The target is Protein yippee-like, from Bilateria, possibly a single domain of it.

Target sequence: MGRLFLEHLGGTRLFSCTNCDVFLTNRSELVSTRFTGATGRAFLFNKVVNLDFGEVQDRIMLTGRHMVRDVSCKKCKVKLGWMYEFATDESQRYKEGRVILERALITESEGFPENVVKNQETDTSPAVSSH

Starting nanobody (VHH), numbered sequentially like the target and not by an antibody scheme: QVQLQESGGGLVQAGSSLRLACAATGSTFSEYNMGWYRQAPGKQRGMVAIILTLGFTNYADSVKGRFTISRDNAKNTVYLQMNSLKPEDTATYYCHASDIESIDPSYKRPEYWGQGTQVTVSS

A model of the two together, with the target as the first chain:
Amino acid sequence: MGRLFLEHLGGTRLFSCTNCDVFLTNRSELVSTRFTGATGRAFLFNKVVNLDFGEVQDRIMLTGRHMVRDVSCKKCKVKLGWMYEFATDESQRYKEGRVILERALITESEGFPENVVKNQETDTSPAVSSH
Amino acid sequence: QVQLQESGGGLVQAGSSLRLACAATGSTFSEYNMGWYRQAPGKQRGMVAIILTLGFTNYADSVKGRFTISRDNAKNTVYLQMNSLKPEDTATYYCHASDIESIDPSYKRPEYWGQGTQVTVSS
Repeated sequence: MGRLFLEHLGGTRLFSCTNCDVFLTNRSELVSTRFTGATGRAFLFNKVVNLDFGEVQDRIMLTGRHMVRDVSCKKCKVKLGWMYEFATDESQRYKEGRVILERALITESEGFPENVVKNQETDTSPAVSSH
Repeated sequence: QVQLQESGGGLVQAGSSLRLACAATGSTFSEYNMGWYRQAPGKQRGMVAIILTLGFTNYADSVKGRFTISRDNAKNTVYLQMNSLKPEDTATYYCHASDIESIDPSYKRPEYWGQGTQVTVSS
């Protein structure tokens, strides 16, 4: 079995993995752009698909203690950010279950397939289309 | 850099409504996450509601469904509409603004607080 089972949320203004073009999320899921990660600016999303999750890690941040999991692209395995599993402080609880994707590692496109110039289908994963 | 001024507090009867406003002066209001916190006598200051730069909101469980936070970037103002007030809502209400969050623990995240406005709810 060589085919991945990939999901799509629909919508317009899509975000995909910059390395392999797999669909991740759309702009309607964007909660905040006011984060930074290892590569610079990072975005918080309500829902992201086609990820693998790492082990739970304990992190001490300026906003308090958090537990997170690294997130990686399900297809190409590149680390893309992290997911908040738990936040100690009530003011930070809104992050729980939500995913950070680093801006440098994702590409925004319109609601067409993965890119305007359709690439060859070397991997028959689902086409990115939101109609 | 950002200065916050609350208004709209007062003494009201249980079941009444109030609308708090927090006017911000200084640059870049639209780049800050805003929030309302409250502190009752003998209690620690606690989150009431937050609103992020893109409009996402979150509420303390004790106020969910009764309070609504909103922001008007054109007026550099954040509001708290408080409906169905209870004596337990009596507190000093503080406006809060915060900047970008980093995973680097050495990064100092700017935060700004207003002076507070008193809300007293009598039974």

All structures and changes in binding described here are computed predictions, and none has been measured.

Round 1 makes two substitutions, F56V and Y59N, which render the binder neither more nor less potent in the prediction. In CDR2, the binder's F56 lies against target V31, Y94 and R98, while the smaller valine reaches only V31. Binder position 59 has no steady contact before or after. Elsewhere, the binder's N58 and D61 gain hydrogen bonds to target E90 and its L54 meets target V31, though its Y37 leaves target S91. These gains may offset the lost ring. The starting design remains the incumbent.

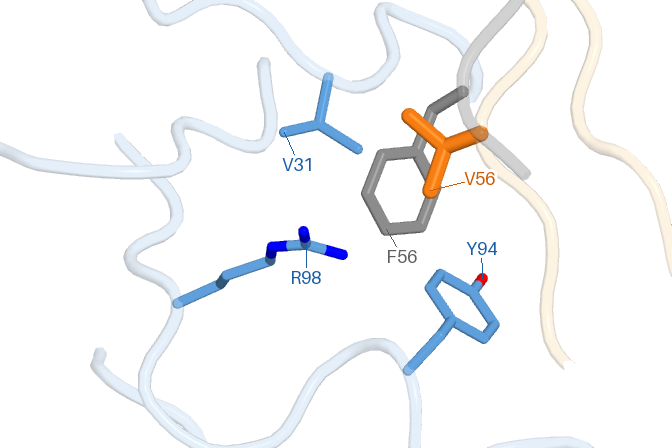
F56V beside target V31, Y94 and R98, with the old side chain gray, the new one orange and target residues blue, as in the other close-ups. Dashes in these pictures mark polar contacts in a single prediction; the text counts only contacts that most of the models share.

Round 2 tries I103Y and Y107F, both in CDR3. Next to the incumbent, this variant is predicted to bind the target better. The binder's I103 touches target G37 and W82. Tyrosine keeps both, adds target A38 and forms a backbone-to-backbone hydrogen bond with target T36. Binder residue 107 only grazes target L62 in either form. The contacts point to position 103, although neither substitution is tested alone. Both are carried forward.

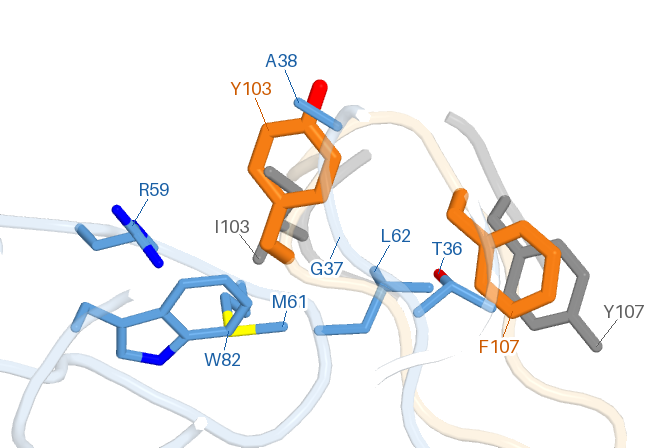
I103Y and Y107F, with target T36, G37, A38, L62 and W82.

In round 3, E101F with P105R is expected to weaken the complex greatly, and the variant cannot be placed on the target with confidence. The incumbent's E101 pairs its backbone with target R34 and T36, rests on F35 and forms a salt bridge with K95. Phenylalanine has no charge to offer that lysine. The binder's P105 hardly meets target I60, but losing a proline could also loosen CDR3. Neither substitution is kept.

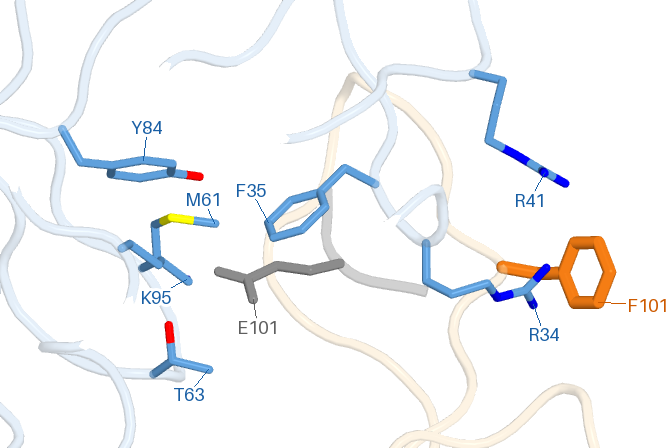
E101F laid onto the earlier design's pose, near target R34, F35, T63 and K95.

Round 4 pairs F56Y with S102G, rendering the binder less potent in the model. Although tyrosine keeps the ring at binder position 56, it holds only target V31 and loses Y94 and R98. In CDR3, glycine gives up the hydrogen bond from the binder's S102 to target T36 and merely brushes its neighbours. The backbone hydrogen bond to target R34 passes from binder E31 to D99, and binder R109 settles on target L62. Those gains apparently fall short of the losses, and the incumbent stays.

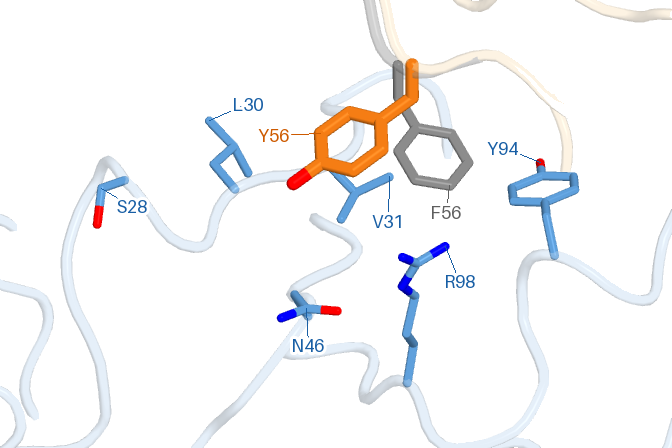
F56Y, with target L30, V31, Y94 and R98.

Round 5 introduces E31D in CDR1 and D99E in CDR3. The variant is predicted to bind far worse than the incumbent and has no reliable binding geometry. Both original binder residues form salt bridges with target R34, and E31 adds a backbone hydrogen bond to it. The substitutions preserve charge while shortening one side chain and lengthening the other, which suggests that reach matters around this arginine. Both are dropped.

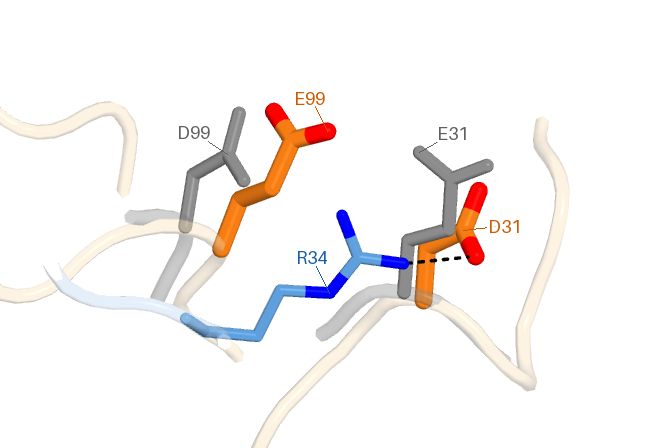
E31D and D99E around target R34.

In round 6, L54F and D99N are expected to leave the complex much weaker, with no trustworthy pose. The binder's L54, in CDR2, sits on target L30, where a rigid ring may fit less well. Asparagine at binder position 99 is about the size of aspartate but cannot form its salt bridge with target R34. Either could be responsible, and the incumbent is unchanged.

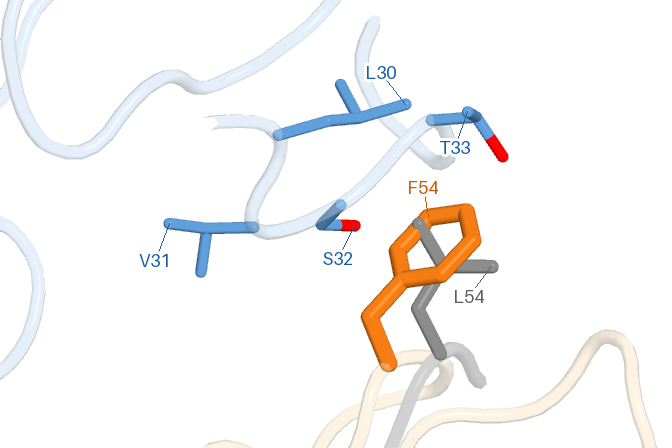
L54F, with target L30, V31, S32 and T33.

Round 7 combines L52W and Y103H, which render the binder far less potent by prediction and leave its placement uncertain. The incumbent's L52, in CDR2, packs against target Y94, and tryptophan may be too large for that space. At binder position 103, histidine is smaller and more polar than the tyrosine covering target G37, A38 and W82. The pair is discarded.

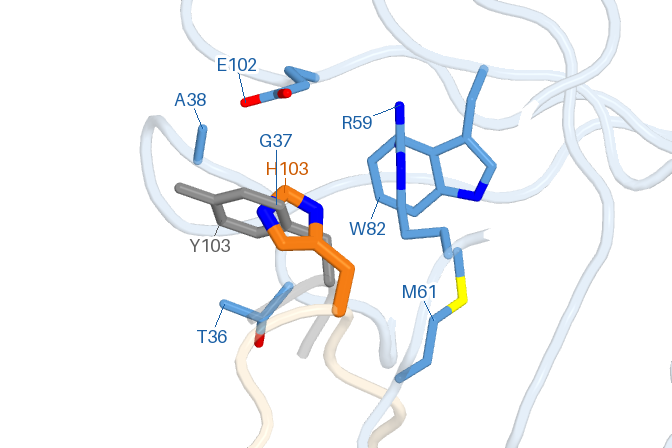
Y103H, with target T36, G37, A38 and W82.

Round 8 tests L54Y with R109G. Next to the incumbent, the variant is modelled as binding far worse, and no dependable complex emerges. Tyrosine puts a ring where the binder's leucine meets target L30. The binder's R109 has only glancing contact with target L62, T63 and Q92, but glycine there could make CDR3 more flexible. Both aromatic substitutions at 54 have had partners, so the case against a ring is only suggestive. Neither change is retained.

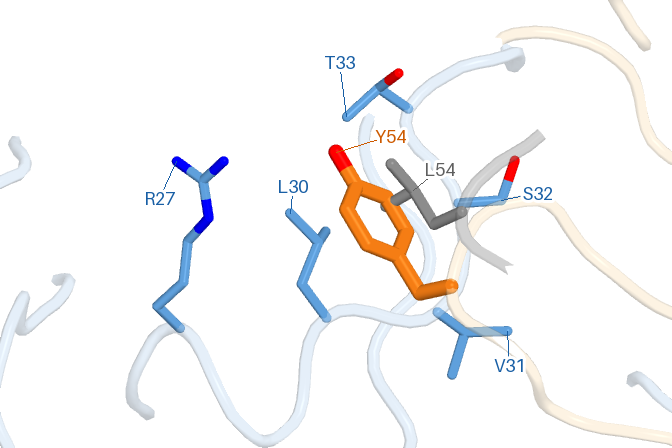
L54Y, with target R27, L30, V31, S32 and T33.

In round 9, I100M and Y103M are expected to strengthen the complex. Methionine at binder position 100 touches the same target residues as isoleucine: R34, F35, T36 and R41. At 103, methionine gives up the backbone bond to target T36 and the contacts with G37 and A38, keeps W82, and reaches R59, M61 and V68. A flexible, nonpolar chain plausibly suits this largely hydrophobic patch, though M100 may also contribute. This variant becomes the incumbent.

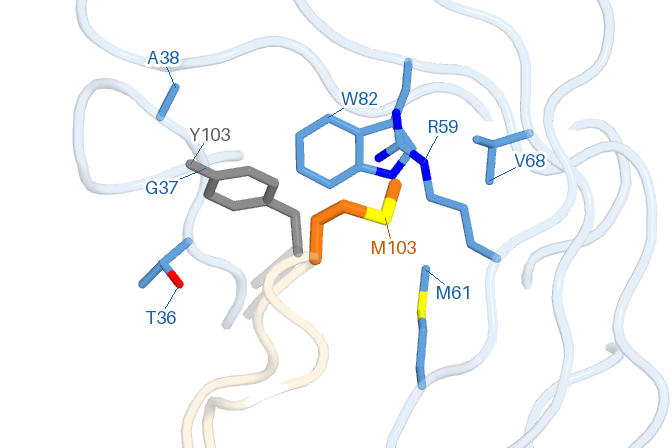
Y103M, with target T36, R59, M61, V68 and W82.

Round 10 applies F56V and M103G, rendering the binder far less potent in the prediction. Valine again holds only target V31. Glycine restores the backbone bond to target T36 but loses all the packing on R59, M61, V68 and W82. The binder's N58 gains a hydrogen bond to the backbone of target E90, while its E101 loses one to target T63. Since F56V was tolerated alongside Y59N in round 1, the missing side chain at 103 is the likelier cause. The incumbent stands.

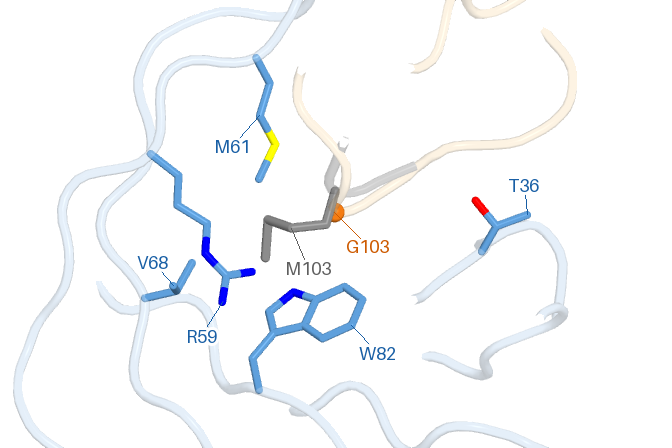
M103G, with target T36, R59, M61, V68 and W82.

Round 11 brings in F56M and S102Q. This variant is predicted to bind far worse than the incumbent, with no well-defined position on the target. Methionine stays hydrophobic but lacks the flat face that the binder's F56 presents to target V31, Y94 and R98. Glutamine can form hydrogen bonds, yet may be too long to replace the one from binder S102 to target T36. Both are rejected.

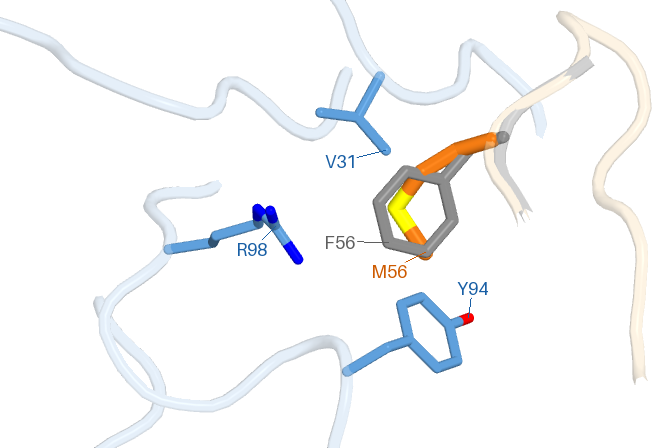
F56M, with target V31, Y94 and R98.

In round 12, N58S together with E101D is expected to strengthen the complex. In CDR2, serine only skims target Y94, which asparagine packed against. The shorter acid at binder position 101 keeps the backbone pairing with target R34 and T36, the contact with F35 and the salt bridge with K95, but loses the hydrogen bond to T63 and an additional one to T36. Aspartate may hold the charge with less side-chain freedom, though the contacts themselves do not explain the gain. Both substitutions join the incumbent.

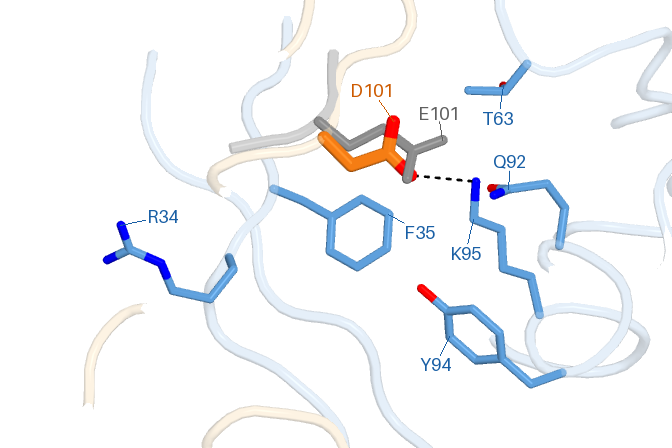
E101D, with target R34, F35, T63 and K95.

Round 13 makes L52I and S102T, which are computed to render the binder far less potent and yield no convincing pose. Each looks conservative, but each adds a branch next to the backbone. That could disturb the fit of binder residue 52 against target Y94, or the hydrogen bond from binder residue 102 to target T36. Leucine and serine stay.

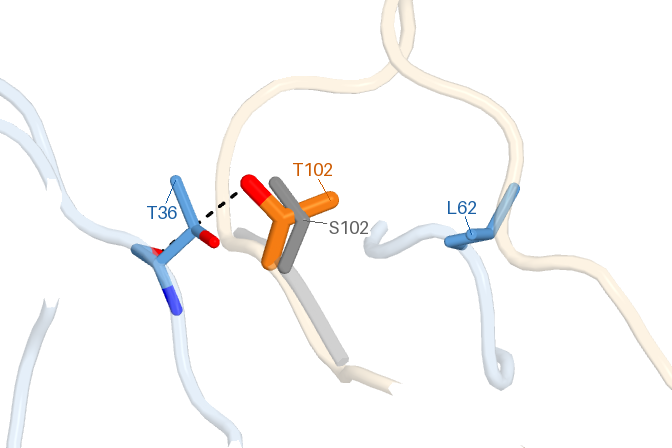
S102T, with target T36 and L62.

Round 14 introduces L52A and F56A. Next to the incumbent, the variant is predicted to bind far worse, and its docking is uncertain. The binder's L52 and F56 both lean on target Y94, with F56 also covering V31 and R98. Trimming both to methyl groups probably removes too much of the hydrophobic surface of CDR2. Neither is carried forward.

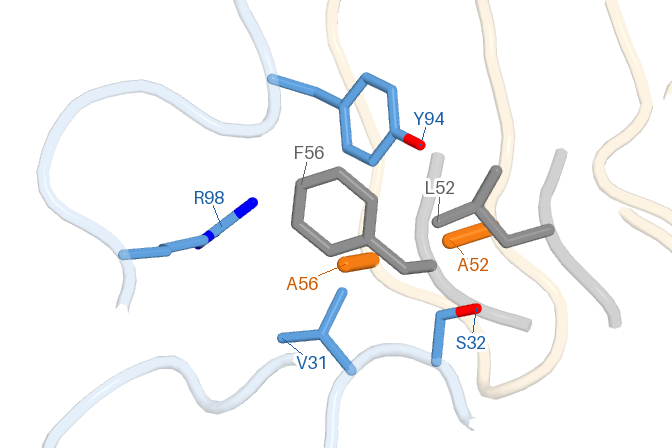
F56A and L52A, with target V31, S32, Y94 and R98.

In round 15, S58L and D101T are expected to weaken the complex severely, leaving no credible binding mode. Leucine adds bulk where the binder's S58 only just reaches target Y94. Threonine removes the charge that binder D101 offers target K95. As in round 3, losing this acid accompanies a large predicted drop, though again alongside a second change. The incumbent is retained.

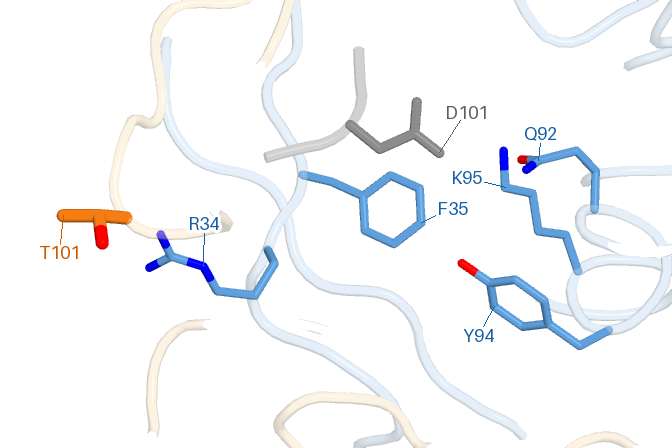
D101T laid onto the earlier design's pose, near target R34, F35 and K95.

Round 16 couples T53I with S102R, rendering the binder far less potent in the model, which cannot settle on a pose. The binder's T53, in CDR2, lies against target R34, and isoleucine takes away its hydroxyl. Arginine replaces the small serine bonded to target T36 with a long cation, in a region where the target already carries R34 and K95. Crowding or repulsion could follow. Both are set aside.

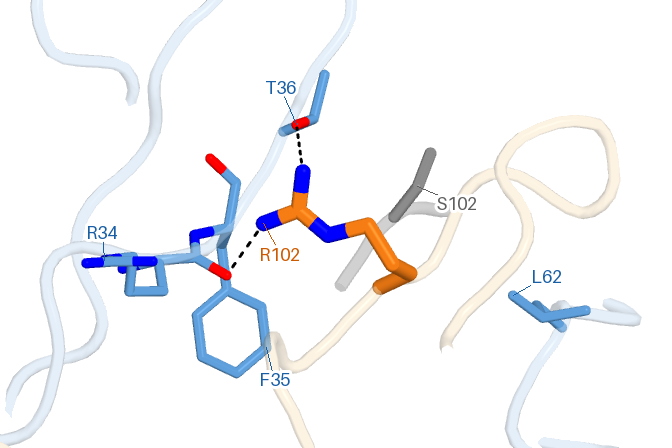
S102R, with target R34, F35, T36 and L62.

Round 17 tries L54Y with F56D, and the variant is predicted to bind far worse than the incumbent. Tyrosine spreads across target L30, V31, S32 and T33, so a ring can be accommodated at binder position 54. Aspartate forms a salt bridge with target R98 but abandons V31 and Y94, and the binder's T53 loses touch with target R34. The new contacts apparently do not repay the lost packing and the cost of placing a charge beside nonpolar residues. Neither is kept.

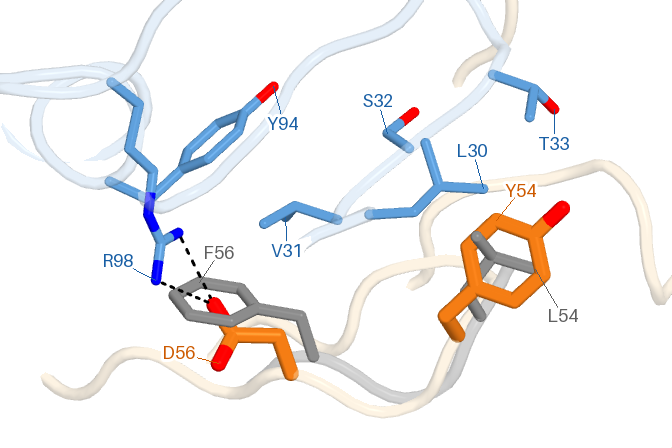
L54Y and F56D, with target L30, V31, S32, T33, Y94 and R98.

The best design overall is the incumbent from round 12, carrying N58S, I100M, E101D, I103M and Y107F. It is predicted to bind far better than the starting nanobody, with a confidently modelled interface.

Final sequence: QVQLQESGGGLVQAGSSLRLACAATGSTFSEYNMGWYRQAPGKQRGMVAIILTLGFTSYADSVKGRFTISRDNAKNTVYLQMNSLKPEDTATYYCHASDMDSMDPSFKRPEYWGQGTQVTVSS

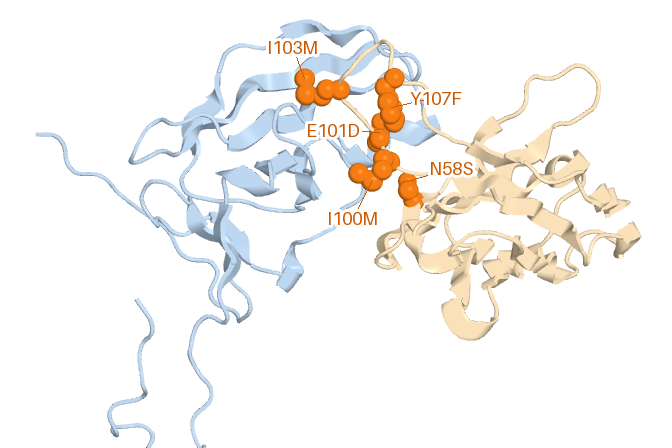
The whole final complex, with the target pale blue, the binder pale orange and the side chains that differ from the start as orange spheres.

The predictions favor a CDR3 that runs along the target's R34 to T36 loop. They favor aspartate at binder position 99 for target R34, a nonpolar chain such as methionine at 100, and an acid at 101 for target K95, with aspartate in the best design. Serine at 102 bonds to target T36, and every variant replacing it is predicted to bind worse. Position 103 appears to need a substantial hydrophobic side chain, with methionine resting on target R59 and W82 in the final model.

Elsewhere on the binder, the predictions favor keeping I50, L52 and F56 around target Y94, L54 on target L30, and E31 and T53 at target R34, while framework M47 meets target E90 and S91. Valine at 56 is tolerated in one setting, and a small serine serves at 58. The changes to avoid are neutralizing the acids at 99 and 101, enlarging 102, reducing 103 to glycine, and stripping or charging the hydrophobic face of CDR2. Every round changes two residues, so these preferences for single positions remain inferences.